Student: The target is a DUF2147 domain-containing protein from Weeksellaceae.

Target sequence: MKKFLWILILACNFAWAQMPDISNVWLNNSKPYIGTIGDRGQELKLKVNISEQNKKNDQEYFISGYSLVDENYAKFEGKVTITKYRDAKRKGVVFGEYELAEEAKGKHSGIFKGRFVYTFRWNKKTEKIEGQYIELIGDWKSYDGSLDFKTRLKNQ

Starting binder: MADEDPDPFSFLLLQMLRNQRAEVESGKYSKEEIDRIMRYLRRFEERNGPYAANYSPLEQEYDELMRLLEELRSQ

Here is the predicted structure of the unmutated complex.
């Protein structure tokens, strides 16, 4: 009975072509994403400290960390959701969305929301990843609705 | 013949394990830290096993890293 039940569980899993756990990608090798917020290009840093794949949805990752604009430090929690994957001969491209809610601490707290592209390239002979690129494009909106800034972040 | 081109994610997963191995080899870890890493790797296998089964470098790296951690924990 147990073997038969186990076989049925495995068959169901294979029928859905599960996505692998790439949660470490979002950690960005323990380095912040760096970019800009607002029209004047003020520097924005966003660091992911925790990244875990959702057990119930293999395209969704819970992430947390902090954002830094000048000296304004804010913790956030949120998620990254993969929406599409495409590959070419030597390149994989992952598309998705992110939504990161900052800890509420007054007028300068809000939500980062947008789209990302993750590109990775490999070499079949060396069996190594030769490059990875992550770009996040979206906005930051204050919780009270008074502020709305464009954001762009890259891994570096 | 077996598939000549592994899933592109298999290369990414292999890089993740190699990075973990480099950290383990470059530092000294407490028994608790080793246990945490071993729990992470068991989850990695649980979630990524189908990819490892079709790409022997990934399976080999997983096995070697687990063996290294077991040796370190026993010290």
């Amino acid at each position: 009975m147990k073997k038969f039940l186990w076989i049925l569980i495995l068959a169901c899993n294979f029928a859905w072509a599960q996505m692998p756990d790439i949660s470490n990608v979002w950690l960005n090798n323990s380095k912040p994403y760096i970019g800009t917020i607002g029209d004047r290009g003020q520097e924005l840093k966003l660091k992911v400290n925790i990244s875990e794949q959702n057990k119930k949805n293999d395209q969704e990752y819970f992430i947390s960390g902090y954002s830094l604009v000048d000296e304004n430090y804010a913790k956030f929690e949120g998620k990254v959701t993969i929406t599409k994957y495409r590959d070419a001969k030597r390149k994989g491209v992952v598309f998705g969305e992110y939504e990161l809610a900052e800890e509420a601490k007054g007028k300068h707290s809000g939500i980062f929301k947008g789209r990302f592209v993750y590109t990775f390239r490999w070499n079949k002979k060396t069996e190594k990843i030769e490059g990875q690129y992550i770009e996040l494009i979206g906005d930051w909106k204050s919780y009270d609705g008074s502020l709305d800034f464009k954001t762009r972040l890259k891994n570096q | 013949m077996a598939d000549e081109d592994p899933d592109p994610f298999s290369f990414l997963l292999l890089q993740m394990l190699r990075n973990q191995r480099a950290e383990v080899e470059s530092g000294k870890y407490s028994k608790e830290e080793i246990d945490r890493i071993m729990r992470y790797l068991r989850r990695f296998e649980e979630r990524n096993g189908p990819y490892a089964a079709n790409y022997s470098p990934l399976e080999q790296e997983y096995d070697e890293l687990m063996r290294l951690l077991e040796e370190l924990r026993s010290q």

All structures and binding changes here are computed predictions, not experimental observations.

Would you expect the binder mutations F9→M, F11→A and E61→Q to destabilise the complex?

Tutor: No, it is predicted to be more stable, so this becomes the working design. On helix 1, M9 keeps the target's P20 and Y85 but gives up M19, I22, V94 and F120. A11 keeps W122 and loses E127, while position 61 stays off the interface. The binder shifts, bringing its P6 against the target's W122 and its P8 against R90. Smaller side chains may let it settle differently, but the contacts alone don't explain the gain.

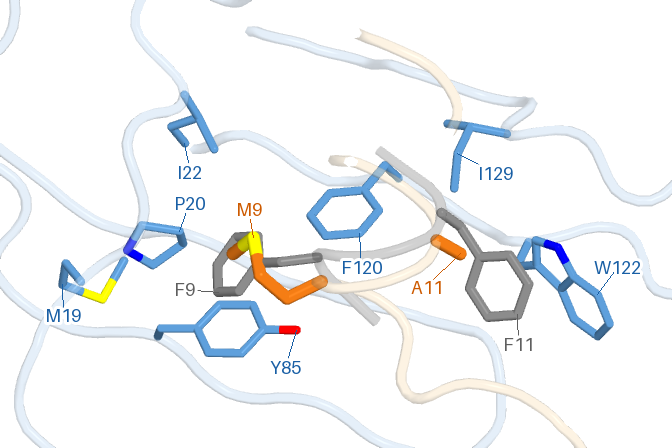
F9→M and F11→A near P20, Y85 and W122, with old side chains gray, new ones orange and target residues blue. Throughout, dashed lines are the polar contacts of just the one model drawn; a bond that most other predictions lack is treated as absent in the text.

Student: Is a mutant with L12→R, L13→Q and E46→D likely to gain or lose affinity?

Tutor: Likely to lose a great deal, with no reliable pose predicted. L12 lies against the target's Y118, F120 and I129, and L13 against P20. Charged or polar replacements probably suit this hydrophobic surface poorly. Position 46 had no lasting target contact.

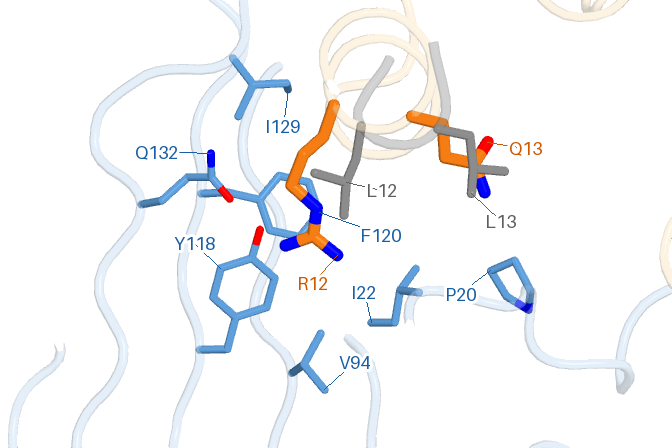
L12→R and L13→Q overlaid on the earlier pose, near the target's P20, Y118, F120 and I129.

Student: Do A11→Y, R43→K and R47→E enhance binding?

Tutor: No, predicted binding falls sharply, and the placement is uncertain. On helix 2, R43 forms a salt bridge with the target's E52, and R47 hydrogen-bonds to Q53 and rests on K55. Lysine keeps the charge at 43, but glutamate reverses it at 47, near the target's acidic D21. Tyrosine might also crowd W122.

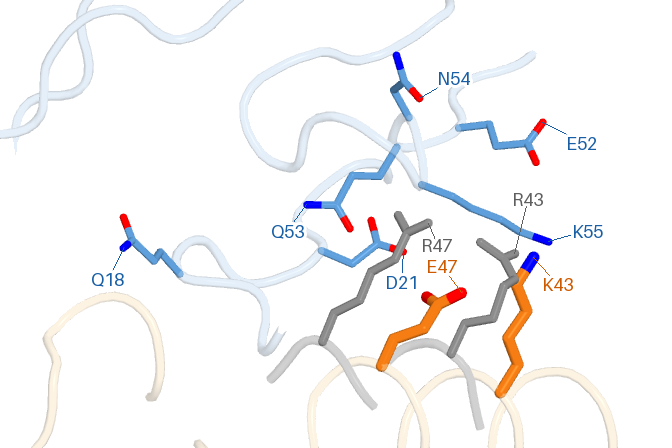
R47→E and R43→K beside the target's D21, E52, Q53 and K55.

Student: Would you keep or drop P6→E, M16→E and R47→E?

Tutor: Drop them; modelled binding suffers badly, with no convincing pose. Besides reversing the charge at 47 again, they put carboxylates where P6 meets the target's W122 and M16 meets I22 and N24. Shedding water from those charges would probably be costly.

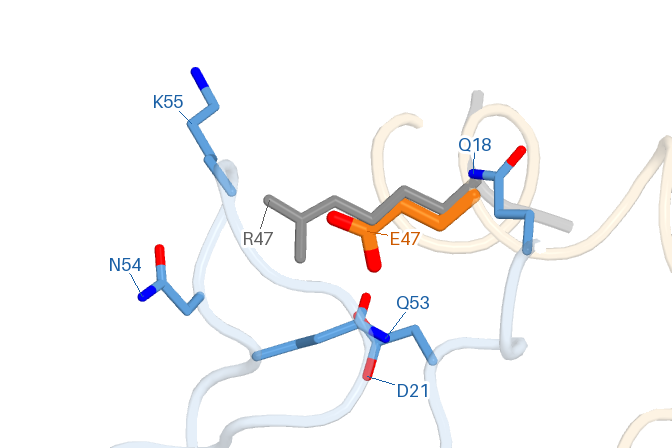
R47→E overlaid on the earlier pose, near the target's D21, Q53 and K55.

Student: Do D5→E, L12→R and L13→E hurt binding?

Tutor: Yes, severely in the prediction, which finds no dependable pose. Glutamate could in principle preserve D5's salt bridges to the target's R90 and K124. The likelier trouble is charge replacing both leucines on the hydrophobic face.

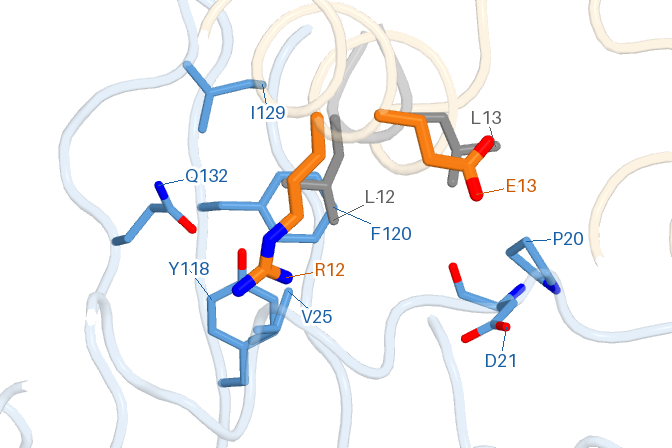
L12→R and L13→E overlaid on the earlier pose, by the target's P20, Y118, F120 and I129.

Student: Do L12→Q, M16→A and R47→T strengthen or weaken the complex?

Tutor: They are predicted to weaken it greatly, leaving the pose unresolved. Glutamine brings a polar amide to the target's aromatic patch, while alanine and threonine may be too short to reach I22 and Q53, respectively.

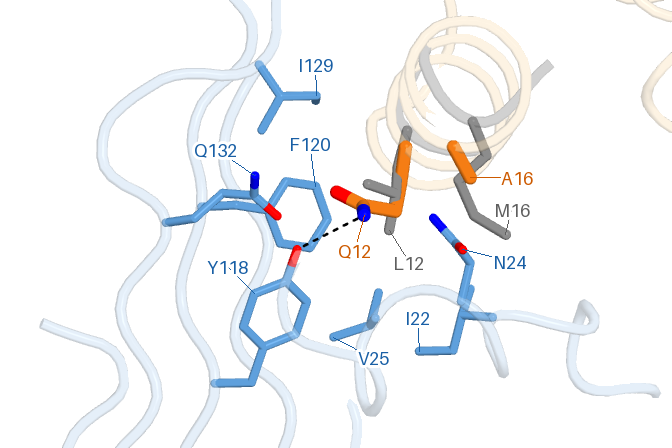
L12→Q and M16→A near the target's I22, N24, Y118, F120 and I129.

Student: Would you expect Y40→K, L41→A and L72→V to destabilise the complex?

Tutor: No, stability likely stays about the same, and the working design is unchanged. Y40 rests on the target's N24, whereas K40 hydrogen-bonds to N24 and the backbone of S51, perhaps an even exchange. Positions 41 and 72 have no steady contact with the target.

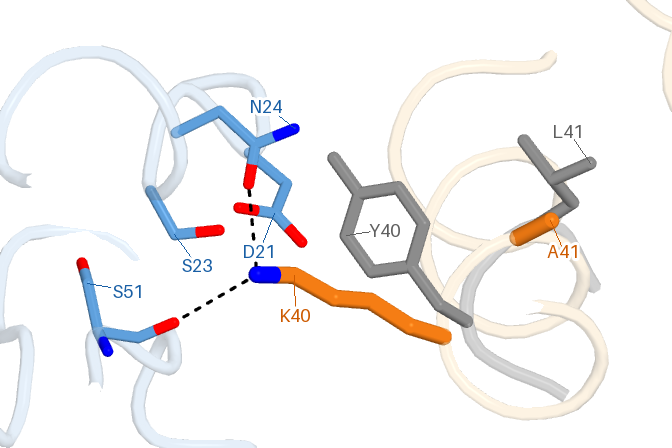
Y40→K and L41→A with the target's N24 and S51.

Student: Are L12→V, R47→W and Y51→T likely to gain or lose affinity?

Tutor: Likely to lose heavily; no trustworthy pose emerges. Valine is hydrophobic but has less reach than leucine, tryptophan removes the positive charge at 47, and threonine lacks the ring that Y51 lays on the target's P20. Any of these could contribute.

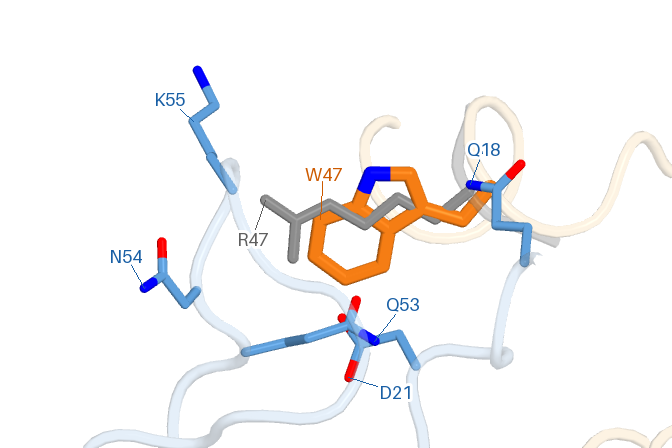
R47→W overlaid on the earlier pose, near the target's D21, Q53 and K55.

Student: Do P8→L, M16→I and G27→K enhance binding?

Tutor: Yes, predicted binding improves greatly, making this the working design. L8 touches the same target residues as proline did, D87, R90, K91 and F120, but may fill the space better. I16 keeps N24 and loses I22, and loop position 27 stays clear of the target. The binder's A11 picks up I129, while L12 trades I129 for V25. No single mutation can be credited.

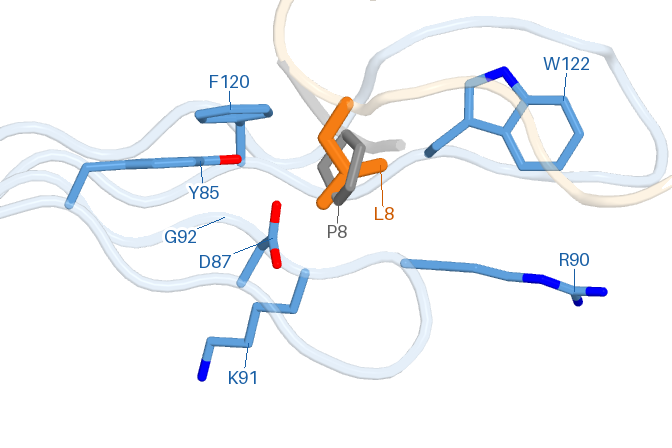
P8→L among the target's D87, R90, K91 and F120.

Student: Would you keep or drop D5→T, D7→T and L8→P?

Tutor: Drop them; computed binding is much poorer. T5 loses the salt bridges to the target's R90 and K124 and only grazes W122. T7 removes a like-charge pairing with the target's D87, but any relief seems insufficient. Proline retains leucine's partners, though perhaps with a looser fit.

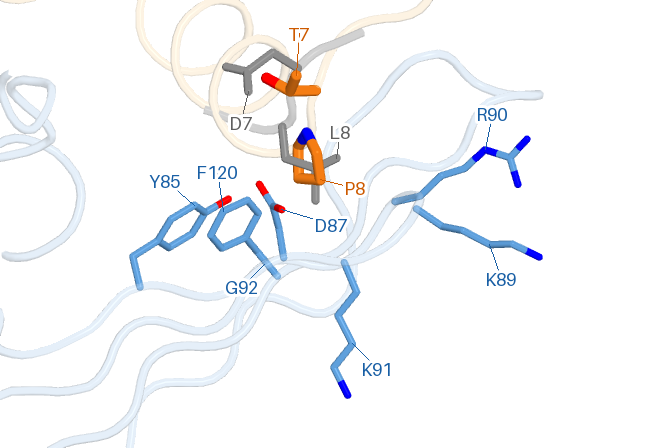
L8→P and D7→T near the target's D87, R90, K91 and F120.

Student: Do D3→E, L8→E and A11→I hurt binding?

Tutor: Yes, the predicted loss is large. E8 hydrogen-bonds to the target's Y85 but sits close to D87, which probably repels it. The binder shifts, and its D5 loses R90 and W122. I11 adds the target's K124, E127 and K128, so more contacts need not mean a better design. Position 3 stays unengaged.

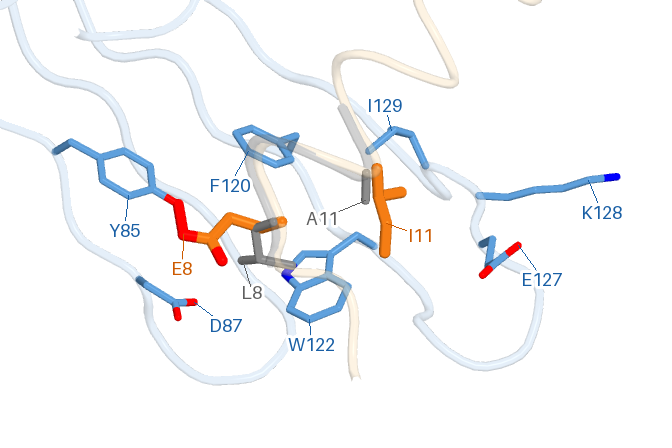
L8→E and A11→I near the target's Y85, D87, W122 and I129.

Student: Do L8→R, N48→R and N54→Y strengthen or weaken the complex?

Tutor: They weaken it markedly in the model, with no settled pose. R8 would bring positive charge near the target's R90 and K91. N48 fits against P20 and D21 and hydrogen-bonds to D21's backbone, an arrangement arginine may be too long for. The binder's N54 had no stable contact.

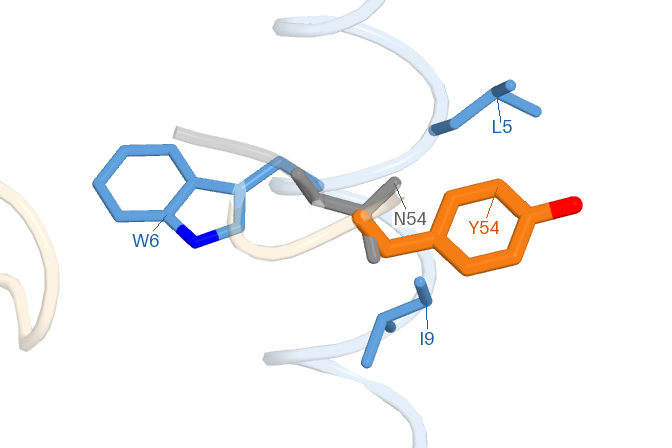
N54→Y overlaid on the earlier pose, with the target's L5, W6 and I9.

Student: Would you expect D7→F, M9→Y and A53→W to destabilise the complex?

Tutor: Yes, it is likely much less stable, and its geometry is uncertain. Tyrosine may fit less well than flexible methionine between the target's P20 and Y85, although the starting design accommodated phenylalanine there. D7 lay near the target's D87 and A53 had no steady partner, so the cause is unclear.

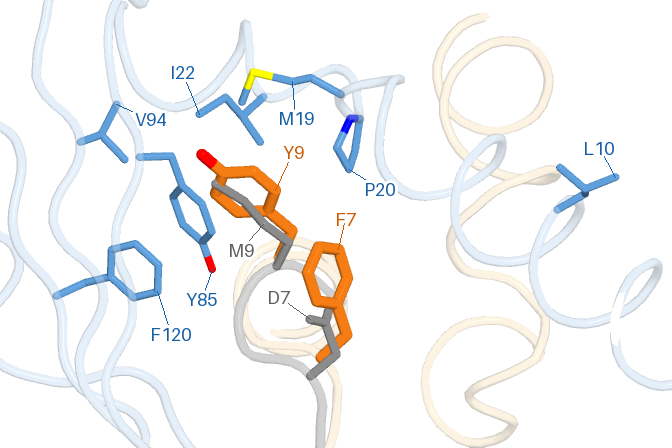
M9→Y and D7→F with the target's M19, P20, Y85 and F120.

Student: Are A11→L, Q20→I and E59→Q likely to gain or lose affinity?

Tutor: Likely to gain, and this becomes the working design. L11 keeps the target's W122, perhaps covering its ring better than alanine, and loses I129. The binder's L12 regains I129 but leaves V25 and Y118. I20 just brushes the target's N24, and position 59 stays away. These contacts only partly explain the improvement.

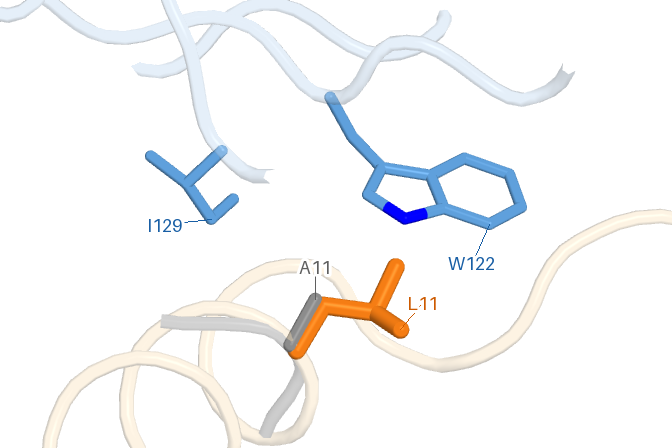
A11→L beside the target's W122 and I129.

Student: Do M9→R, L12→F and F44→I enhance binding?

Tutor: No, they are predicted to reduce it steeply, with no credible pose. Arginine puts charge against the target's P20 and Y85, and phenylalanine may be too bulky for leucine's place by F120 and I129. F44 only skimmed the target's D21.

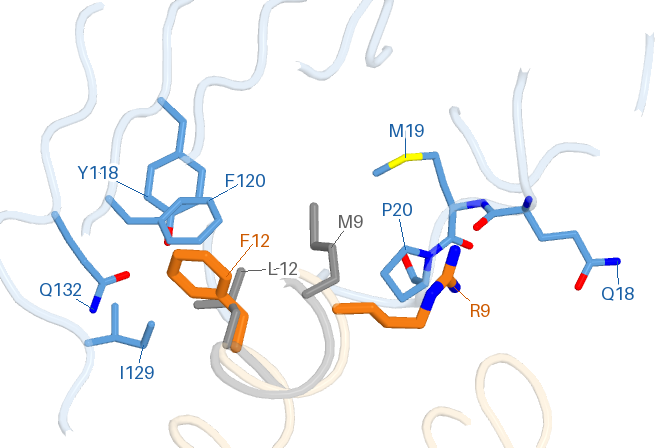
L12→F and M9→R overlaid on the earlier pose, near the target's P20, F120 and I129.

Student: Would you keep or drop L12→I, Q15→M and R18→Y?

Tutor: Drop them; predicted binding suffers greatly. The binder shifts: I12 moves to the target's P20 and Y85, while M15 takes over F120 and I129 and also meets I22, V25 and Y118. Y18 rests on K128 and I129. The hydrogen bonds from Q15 and R18 to the backbones of the target's I129 and E127 disappear, and they may have held the helix in register.

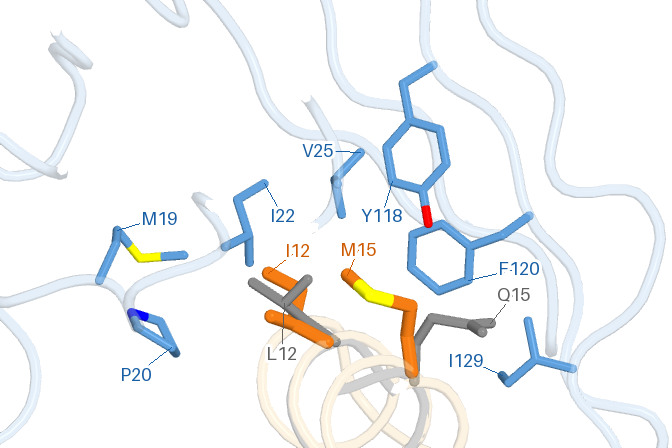
L12→I and Q15→M, with the old binder overlaid on the new pose, near the target's P20, Y85, F120 and I129.

Student: Which design is best overall?

Tutor: The working design carrying P8→L, F9→M, F11→L, M16→I, Q20→I, G27→K, E59→Q and E61→Q. It is predicted to bind far better than the start, with a confidently modelled interface.

Final binder: MADEDPDLMSLLLLQILRNIRAEVESKKYSKEEIDRIMRYLRRFEERNGPYAANYSPLQQQYDELMRLLEELRSQ

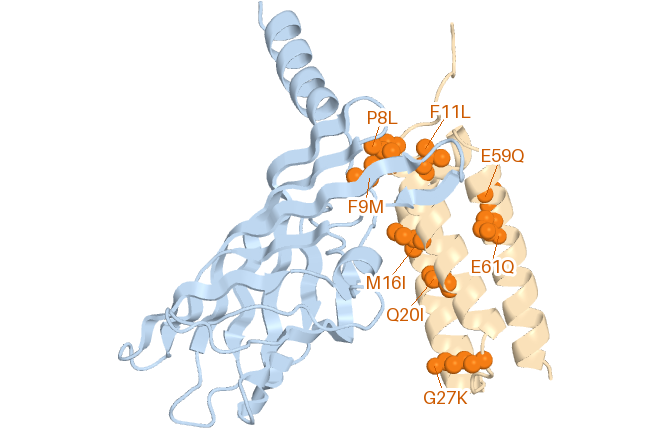
The final complex, with the target pale blue, the binder pale orange and side chains that differ from the start as orange spheres.

Student: What does this target want from a binder?

Tutor: The predictions favor medium-sized hydrophobic side chains along helix 1: L8 by the target's R90, K91 and F120, M9 by P20 and Y85, L11 on W122, L12 on F120 and I129, L13 on P20, and I16 by N24.

Around them, they favor an acidic D5 facing the target's R90 and K124, with Q15 and R18 hydrogen-bonding to its backbone. On helix 2, they favor R43 paired with the target's E52, R47 reaching Q53, and N48 and Y51 against P20, bonded to the nearby backbone. Position 40 appears more tolerant.

Because mutations always come in groups, each position's role is an inference. Still, the predictions argue against putting charge on the hydrophobic face, removing the polar anchors, or replacing R47 or L12, even with another hydrophobic residue at 12.